The binder covered a mostly helical patch on methylated-DNA--protein-cysteine methyltransferase, a DNA repair protein from Corynebacterium. Along this surface, a proline-rich loop led into a helix bearing both hydrophobic and charged side chains, with another loop beyond it. No experiments informed this work: all structures and binding effects were computed.

Target sequence: MLIDSPIGPLSLSASGTGLTGISFGGPDGPPTPLLLDAARQLADYFAGTRRLFDVPLDLPAAGFRAAAQARLAEIPYGRTVTYAELAAMSGNPRAVRAAGSACATNPLPIIRPCHRVLRSDGSLGGYRGGLDAKRWLLDHEKRMSGTGGAPAQSNRS

Starting design, a 67-residue minibinder: SVEEEIEDLLEPLEKMIKIMRKLLLEYIKIAESKEEALEFARRVFKDLASNVKNILKRIEEIIEEAQ

Here is the predicted structure of the unmutated complex.
Amino acid sequence: MLIDSPIGPLSLSASGTGLTGISFGGPDGPPTPLLLDAARQLADYFAGTRRLFDVPLDLPAAGFRAAAQARLAEIPYGRTVTYAELAAMSGNPRAVRAAGSACATNPLPIIRPCHRVLRSDGSLGGYRGGLDAKRWLLDHEKRMSGTGGAPAQSNRS
Amino acid sequence: SVEEEIEDLLEPLEKMIKIMRKLLLEYIKIAESKEEALEFARRVFKDLASNVKNILKRIEEIIEEAQ
Repeated sequence: MLIDSPIGPLSLSASGTGLTGISFGGPDGPPTPLLLDAARQLADYFAGTRRLFDVPLDLPAAGFRAAAQARLAEIPYGRTVTYAELAAMSGNPRAVRAAGSACATNPLPIIRPCHRVLRSDGSLGGYRGGLDAKRWLLDHEKRMSGTGGAPAQSNRS
Repeated sequence: SVEEEIEDLLEPLEKMIKIMRKLLLEYIKIAESKEEALEFARRVFKDLASNVKNILKRIEEIIEEAQ
């Protein structure tokens, strides 16, 4: 199911039990109740009124890649971590390249917020949707949390 | 300006309403029961009400500051 967004069209896909993918661009398809609820939550996120998602997910659970992808959701809204910090959060602080690969192959960008993962020097690194989208998402969250909210957490914890 | 600040709040609300209208009407077409459709409508309107409340608070702050 294709939806419009400030970062371009997003294609949502689901199984019978949960959301399986978000693509930057891609095919349209028939809506389902699950996809329409996911689209509602994404619309709320882009409006700045939603920080957390509660859509059912149907994703792999085994291995470091799946563990790192699941840990992305623990990065607070408007905050960032480094790839090394994500590796540590995922149970192997030495697996920095694998944490980067987990971000690059994240099936659910935004909902699993790989845009919140930066290089140690604060540079963006990469993003499946392109760096303009990554910057937009970071700026959006900073603006929506910075208007009286807490600033992004330092990666020096 | 005050007018620009208020417009910057109202334009996103207008877009949100259009999106939510589309999602609600599509959900009603495909819902398996009236209870399912009604529950989705409650979620949509709960989200819209929260957005409107936040925007009203921001407008009040802008107007107070402009006096």

The binder presented two helices to the target. Its first placed Met16, Met20, Leu23, Glu26, Tyr27 and Ile30 along the target's surface between Pro31 and Ala47. Its second brought Phe40, Arg43, Asp47 and Asn51 against the stretch from Leu36 to Thr49. Each mutant was made from, and compared with, the working design, meaning the best one found up to that point. All mutations were in the binder.

## Mutant 1: I30F and R43E

With I30F and R43E, the modelled interface deteriorated sharply, and no reliable binding pose emerged. The binder's Ile30 had nestled against the target's Pro31, Thr32, Pro33 and Leu36, where a phenyl ring may have been too bulky. Its Arg43 had formed a salt bridge with the target's Asp37, which glutamate would tend to repel. Either mutation could have been responsible, and neither was kept.

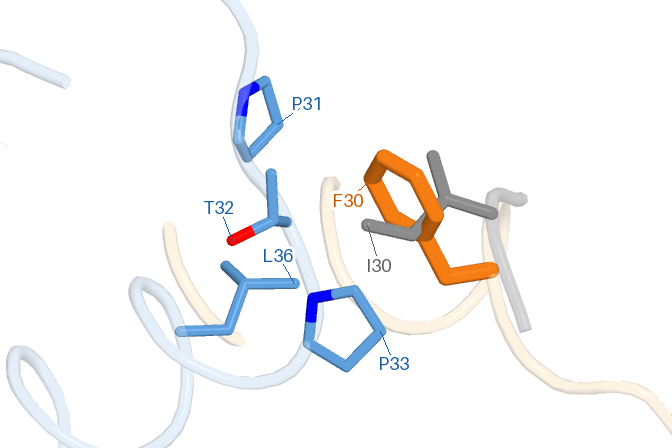
I30F beside the target's Pro31, Thr32, Pro33 and Leu36, with the old side chain in gray, the new one in orange and target residues in blue. Only one of the repeated predictions is pictured each time, with dashes for its possible hydrogen bonds; the discussion ignores those that don't recur across predictions.

## Mutant 2: Y27L and I30Y

The pair Y27L and I30Y underperformed badly in silico and was dropped. The binder's Tyr27 and Ile30 had both rested on the target's Pro33 and Leu36. Aromatic rings often pack well against proline, and moving the ring by one helical turn may have spoiled that fit, although the complex was too uncertain to show how.

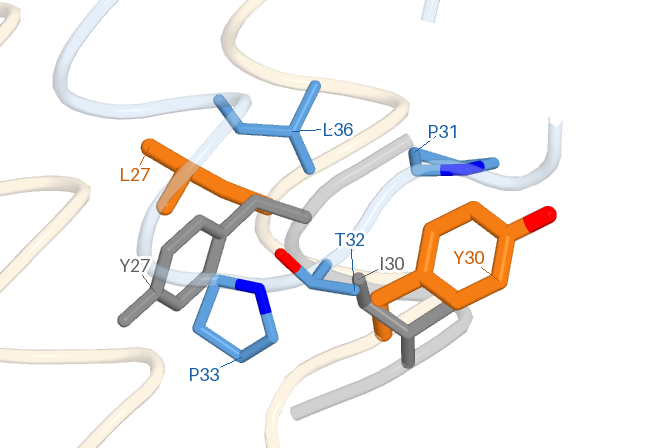
I30Y and Y27L, laid onto the earlier design's pose, with the target's Pro31, Thr32, Pro33 and Leu36.

## Mutant 3: F40M and R43N

The mutant carrying F40M and R43N was predicted to bind far more weakly, with no dependable placement on the target. On the binder's second helix, Phe40 had lain across the target's Leu36, Asp37 and Arg40. Methionine lacked its flat, rigid face, while asparagine at 43 was uncharged and probably too short to cover the target's Arg40. Both were discarded.

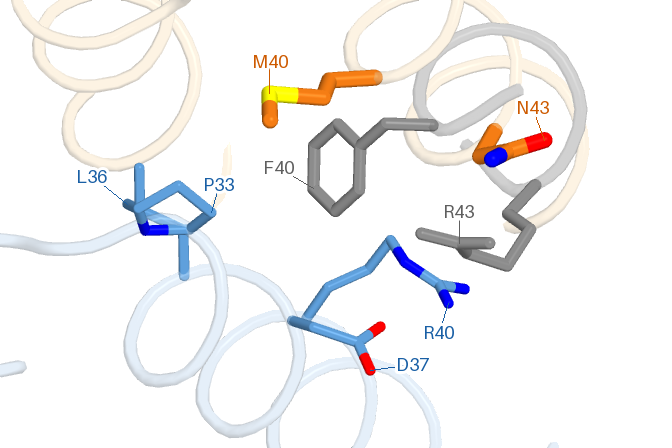
F40M and R43N near the target's Pro33, Leu36, Asp37 and Arg40.

## Mutant 4: M16D and E26V

Together, M16D and E26V were predicted to be very harmful and were rejected. The binder's Met16 had covered the target's Ala43 and Ala47, whose methyl groups could not compensate a buried charge. Valine at 26 may also have fallen short of the target's Leu36, which glutamate had reached. Without a credible pose, these explanations could not be separated.

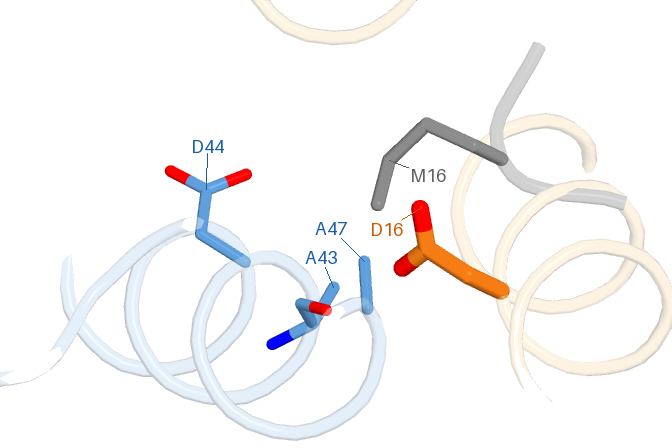
M16D with the target's Ala43, Asp44 and Ala47.

## Mutant 5: P12Q and E14D

With P12Q and E14D, the modelled interface improved, and this mutant became the working design. Neither position on the binder's first helix had held a steady contact. Afterwards, Gln12 grazed the target's Ala47, Asp14 still made no lasting contact, and the binder's Asn54 settled against the target's Thr49. Removing a proline, which interrupts helical hydrogen bonding, may have steadied the helix, but the two mutations were not tested apart.

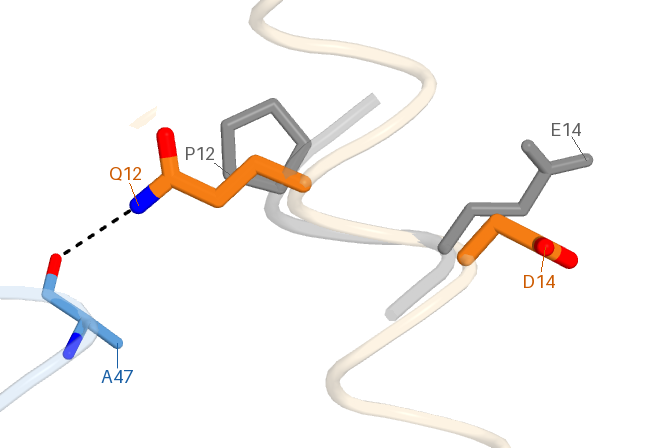
P12Q and E14D, shown with the target's Ala47.

## Mutant 6: E26K, F40L and S50A

Combining E26K, F40L and S50A gave a mutant that underperformed severely in silico and could not be placed with confidence. The binder's Glu26 and Phe40 had both touched the target's Leu36, whereas its Ser50 had only brushed Thr49. Losing the ring at 40 was a plausible cause, though the charge reversal at 26 might also have mattered. The working design stayed unchanged.

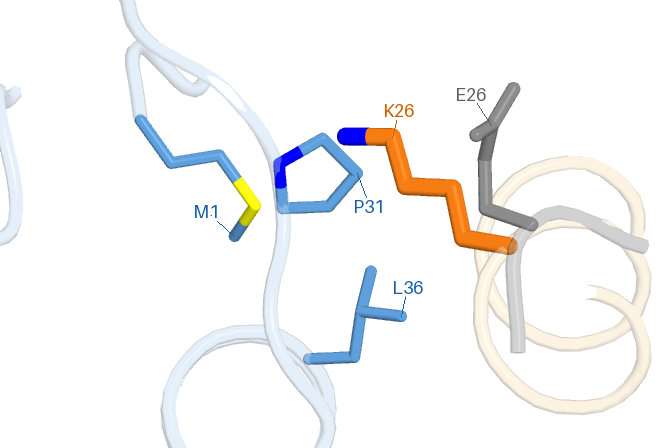
E26K, laid onto the earlier design's pose, near the target's Met1, Pro31 and Leu36.

## Mutant 7: F40Y, S50N and A66E

The set F40Y, S50N and A66E was predicted to bind much more weakly and was not retained. The binder's new Tyr40 hydrogen-bonded to the backbone of the target's Leu36 and still packed against Leu36 and Arg40, though no longer against Asp37. Asn50 skimmed the target's Thr49 as serine had, and Glu66 made no steady contact. The target's Pro31 exchanged the binder's Ile30 for Glu26 as a partner. These modest changes did not explain so large a decline.

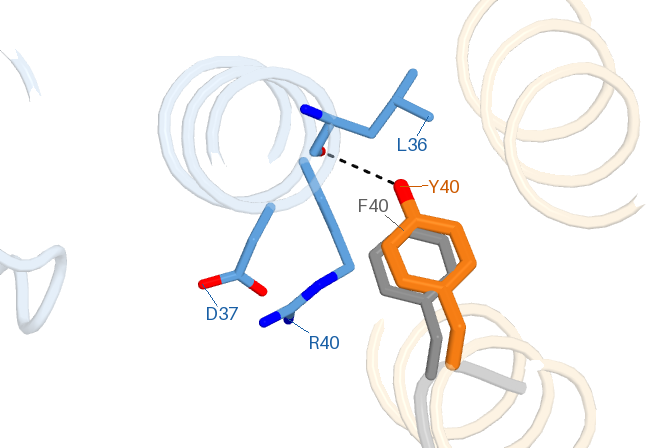
F40Y beside the target's Leu36, Asp37 and Arg40.

## Mutant 8: M20H and I30V

After M20H and I30V, the modelled interface deteriorated greatly, leaving no trustworthy pose. The binder's Met20 had leaned on the target's Arg40, whose hydrocarbon stem could suit a flexible, nonpolar neighbour better than a polar ring. Valine at 30 removed a carbon from the side chain that met the target's proline-rich loop. Either might have loosened the packing, and both were abandoned.

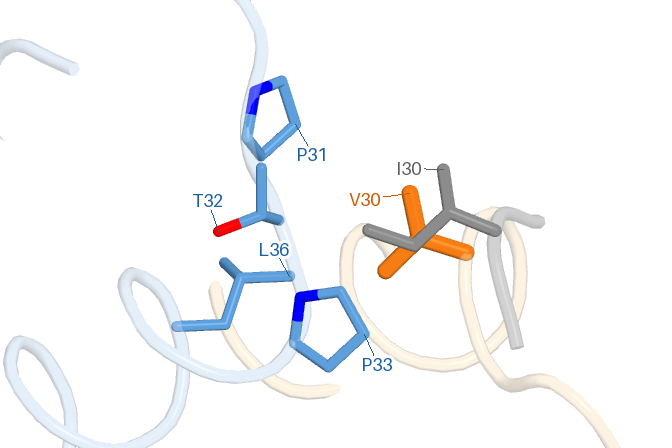
I30V with the target's Pro31, Thr32, Pro33 and Leu36.

## Mutant 9: R43K

On its own, R43K was predicted to be harmless, but offered no gain and was not adopted. The binder's Lys43 lost the salt bridge to the target's Asp37, while still packing against the target's Arg40 despite their shared positive charge. This suggested that the salt bridge contributed little overall, and that a long side chain could serve here without it.

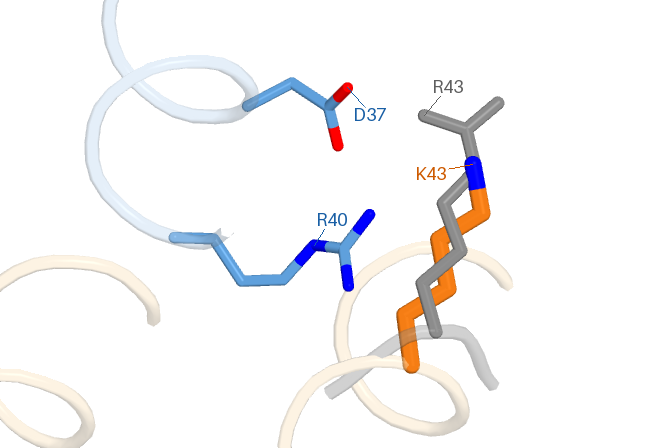
R43K between the target's Asp37 and Arg40.

## Mutant 10: L23E, F40L and R43K

The combination of L23E, F40L and R43K was predicted to be highly harmful, yielded no convincing complex, and was set aside. Since R43K alone had been tolerated, suspicion fell on the other two. The binder's Leu23 had sat on the target's Ala39 and Arg40, and glutamate would have brought charge into that packing. Leucine at 40 again removed the aromatic ring.

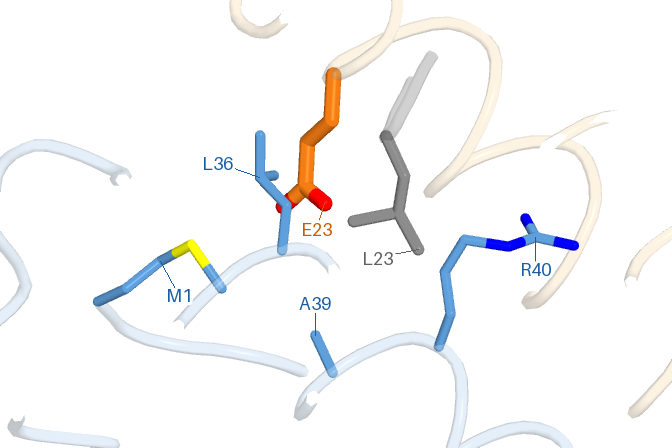
L23E near the target's Met1, Leu36, Ala39 and Arg40.

## Mutant 11: R58K

R58K left predicted binding about the same, so the working design kept arginine. That residue, late in the binder's second helix, had made no steady contact. Lysine just reached the target's Met144, while the binder's Asn51 slipped off the target's Thr49. A charge-preserving swap at the rim apparently mattered little.

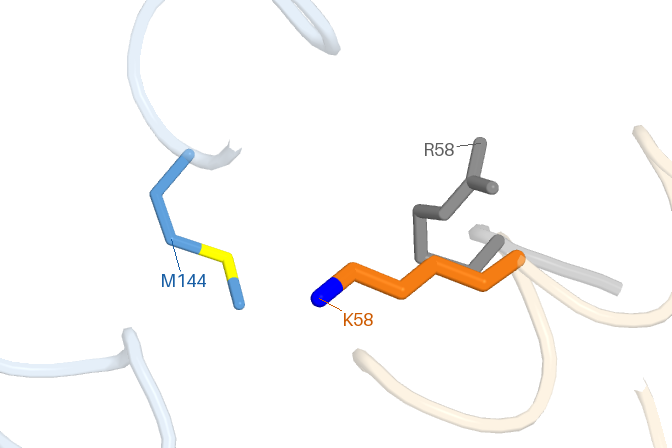
R58K with the target's Met144.

## Mutant 12: L23M

The single mutation L23M caused a steep deterioration of the modelled interface and was rejected. No reliable pose remained, even though methionine is hydrophobic and similar in size to leucine. The spot over the target's Ala39 and Arg40 therefore seemed to need the compact, branched shape of the binder's Leu23, and not merely a nonpolar side chain.

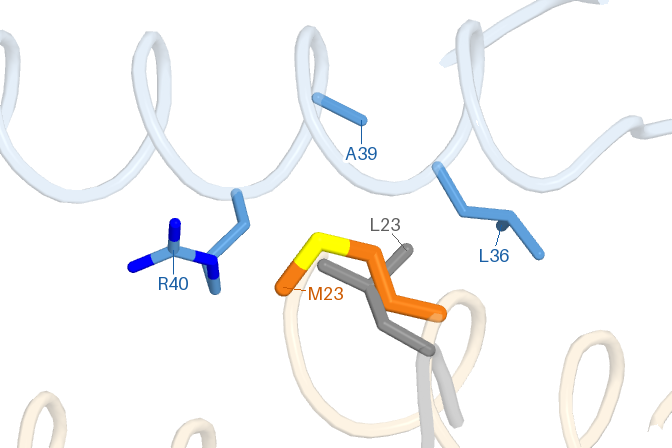
L23M beside the target's Leu36, Ala39 and Arg40.

## Mutant 13: F40Y, R43K and S50K

The mutant with F40Y, R43K and S50K outperformed the working design in silico and replaced it. The binder's Tyr40 hydrogen-bonded to the backbone of the target's Leu36 and packed on that residue, giving up phenylalanine's contacts with Asp37 and Arg40. Lys43 stayed against the target's Arg40 without the Asp37 salt bridge. Lys50 packed on the target's Thr49, which serine had scarcely reached, while the binder's Asn51 lost its packing there.

The first helix gained contacts too: Lys15 formed a salt bridge with the target's Asp4, Ile19 packed on Asp4, and Met20 met the target's Ala43. Because F40Y had appeared in the much poorer mutant 7 and R43K alone had been neutral, the gain may have come from Lys50 or from the combination.

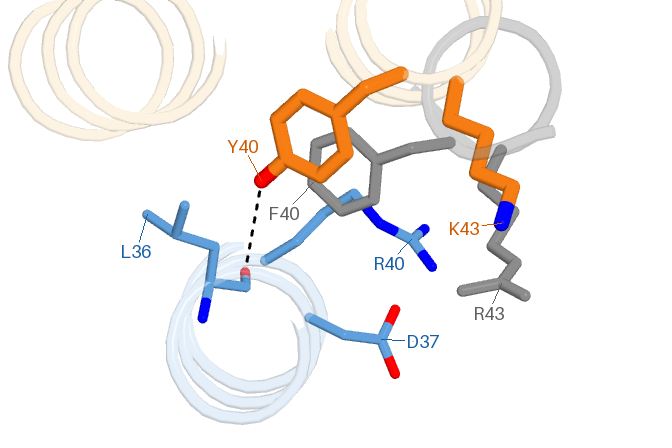
F40Y and R43K with the target's Leu36, Asp37 and Arg40.

## Mutant 14: L23F

With L23F, the binder was predicted to bind more weakly, and leucine was retained. The ring kept the contacts with the target's Ala39 and Arg40 and added Met1, Ile3 and Leu36. However, the binder's Lys15 and Ile19 lost the target's Asp4, and its Met20 lost Ala43. The extra bulk may have propped the first helix away, so that local gains cost contacts farther along.

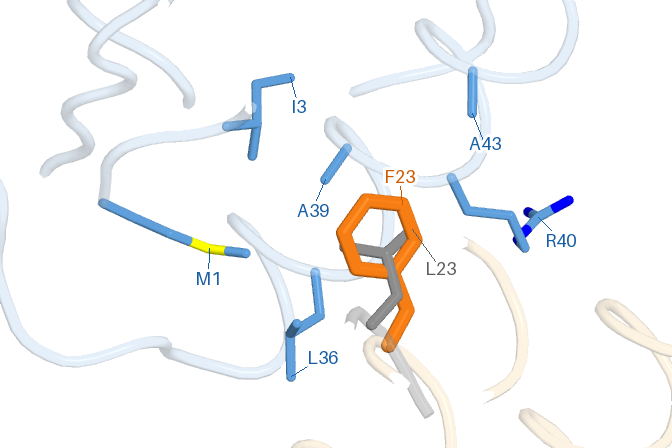
L23F among the target's Met1, Ile3, Leu36, Ala39, Arg40 and Ala43.

## Mutant 15: L23M, E26V and N54L

L23M, E26V and N54L together underperformed by a wide margin in silico, gave no well-defined pose, and were discarded. In the working design, Glu26 had packed on the target's Pro31 and Leu36. The binder's Asn54 had touched the target's Thr49 and hydrogen-bonded to the backbone of Ala47, a bond leucine's side chain could not make. Still, L23M alone had caused a similar collapse, so little could be concluded about its companions.

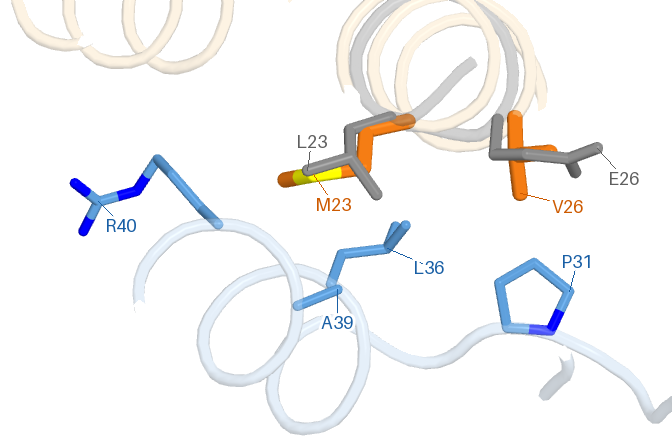
L23M and E26V, laid onto the earlier design's pose, with the target's Pro31, Leu36, Ala39 and Arg40.

## Mutant 16: L23M and E65G

Pairing L23M with E65G was predicted to be strongly harmful, and neither was carried forward. The binder's Glu65 had hydrogen-bonded to the backbone of the target's Ala150. Glycine removed that side chain and may have frayed the end of the helix, but methionine at 23 could by itself have accounted for the lack of a dependable pose.

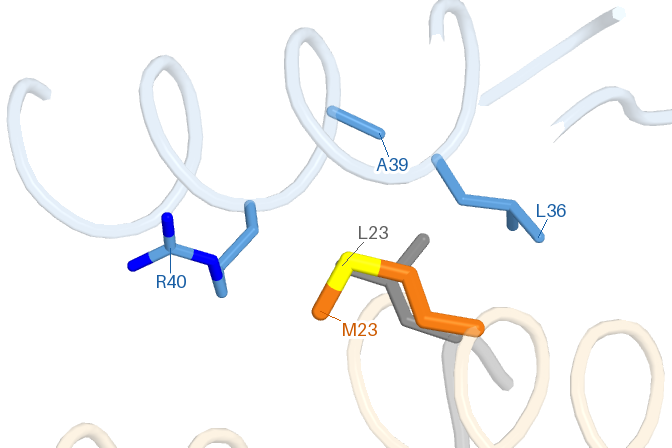
L23M near the target's Leu36, Ala39 and Arg40.

## Mutant 17: V44D, R58H and E65N

With V44D, R58H and E65N, the modelled interface deteriorated drastically, and the working design stood. The binder's Val44 had only grazed the target's Arg40, so aspartate there may have done more to disturb the binder's own helices. The shorter side chains at 58 and 65 might have missed the target's Arg143 and Ala150, which their predecessors had reached. The pose was too uncertain to tell.

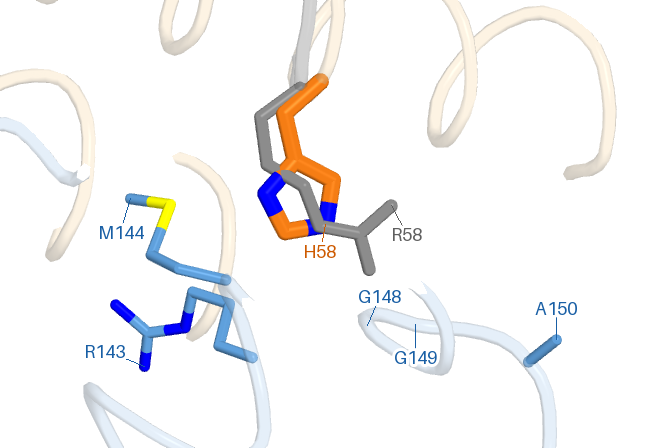
R58H, laid onto the earlier design's pose, with the target's Arg143, Met144, Gly148, Gly149 and Ala150.

## Mutant 18: K43R, K50V and N51D

The mutant bearing K43R, K50V and N51D was predicted to bind far more weakly and was dropped. The binder's Arg43 regained the salt bridge to the target's Asp37, and Val50 still packed on Thr49. Asn51 had hydrogen-bonded to the target's Asp44 and Thr49 and packed on Ala47; aspartate kept only the Thr49 bond and put a negative charge beside Asp44.

The binder shifted, bringing its Met16 onto the target's Ala43 and Ala47, while Lys15 and Ile19 left Asp4 and Met20 left Ala43. Repulsion from Asp44 was a likely contributor, though N51D was never tested alone.

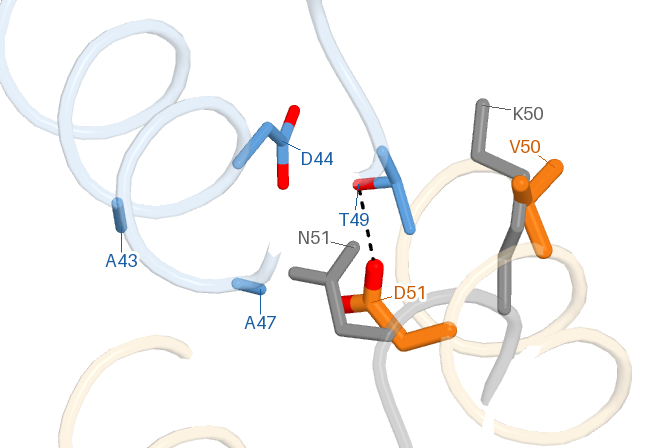
N51D and K50V with the target's Ala43, Asp44, Ala47 and Thr49.

## Mutant 19: Y27F

Y27F was predicted to be helpful and entered the working design. The binder's Phe27 packed on the target's Pro33 and Leu36 just as tyrosine had, while its Met20 lost contact with the target's Ala43. The contacts did not explain the gain. Possibly this nonpolar patch suited a plain ring better, since the hydroxyl had made no hydrogen bond to the target.

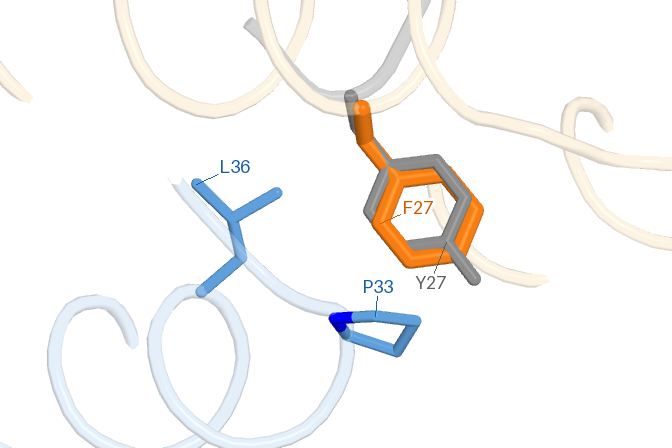
Y27F against the target's Pro33 and Leu36.

## The final design and the target's preferences

Mutant 19 was the best design overall, carrying P12Q, E14D, Y27F, F40Y, R43K and S50K. It far outperformed the starting design in silico, and its interface was predicted with confidence.

Final sequence: SVEEEIEDLLEQLDKMIKIMRKLLLEFIKIAESKEEALEYARKVFKDLAKNVKNILKRIEEIIEEAQ

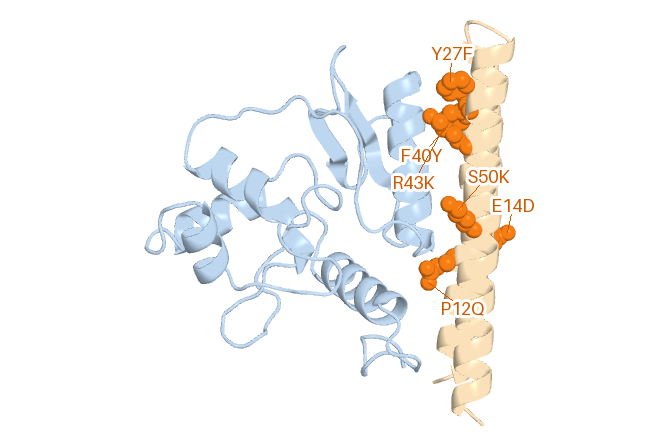
The whole final complex, with the target in pale blue, the binder in pale orange and the side chains that differ from the start as orange spheres.

The predictions favored close hydrophobic packing around the target's Pro33, Leu36 and Ala39. The clearest preferences in the binder were leucine at 23, over methionine or phenylalanine, and phenylalanine at 27, over tyrosine. They also favored keeping Ile30 against the proline-rich loop, Glu26 beside it, and an aromatic ring at 40, where tyrosine could bond to the target's backbone. That evidence came only from combined mutations.

Farther along, the favored design was more polar. The binder's Asp47 formed a salt bridge with the target's Arg40, and Lys43 packed against that same arginine without needing to pair with Asp37. Neutral amides at binder positions 51 and 54 supplied hydrogen bonds around the target's Asp44, Ala47 and Thr49, with Lys50 resting on Thr49. At the edges, the binder's Gln12, Ile19 and Arg58 touched the target's Trp136, Asp4 and Met144, respectively.

The predictions argued against reshaping Leu23 and, less directly, against resizing Ile30, removing the ring at 40, or placing acidic residues at packing positions such as 16 and 23 or at 51, beside the target's Asp44. They favored preserving the fit along both helices over adding contacts at any one spot.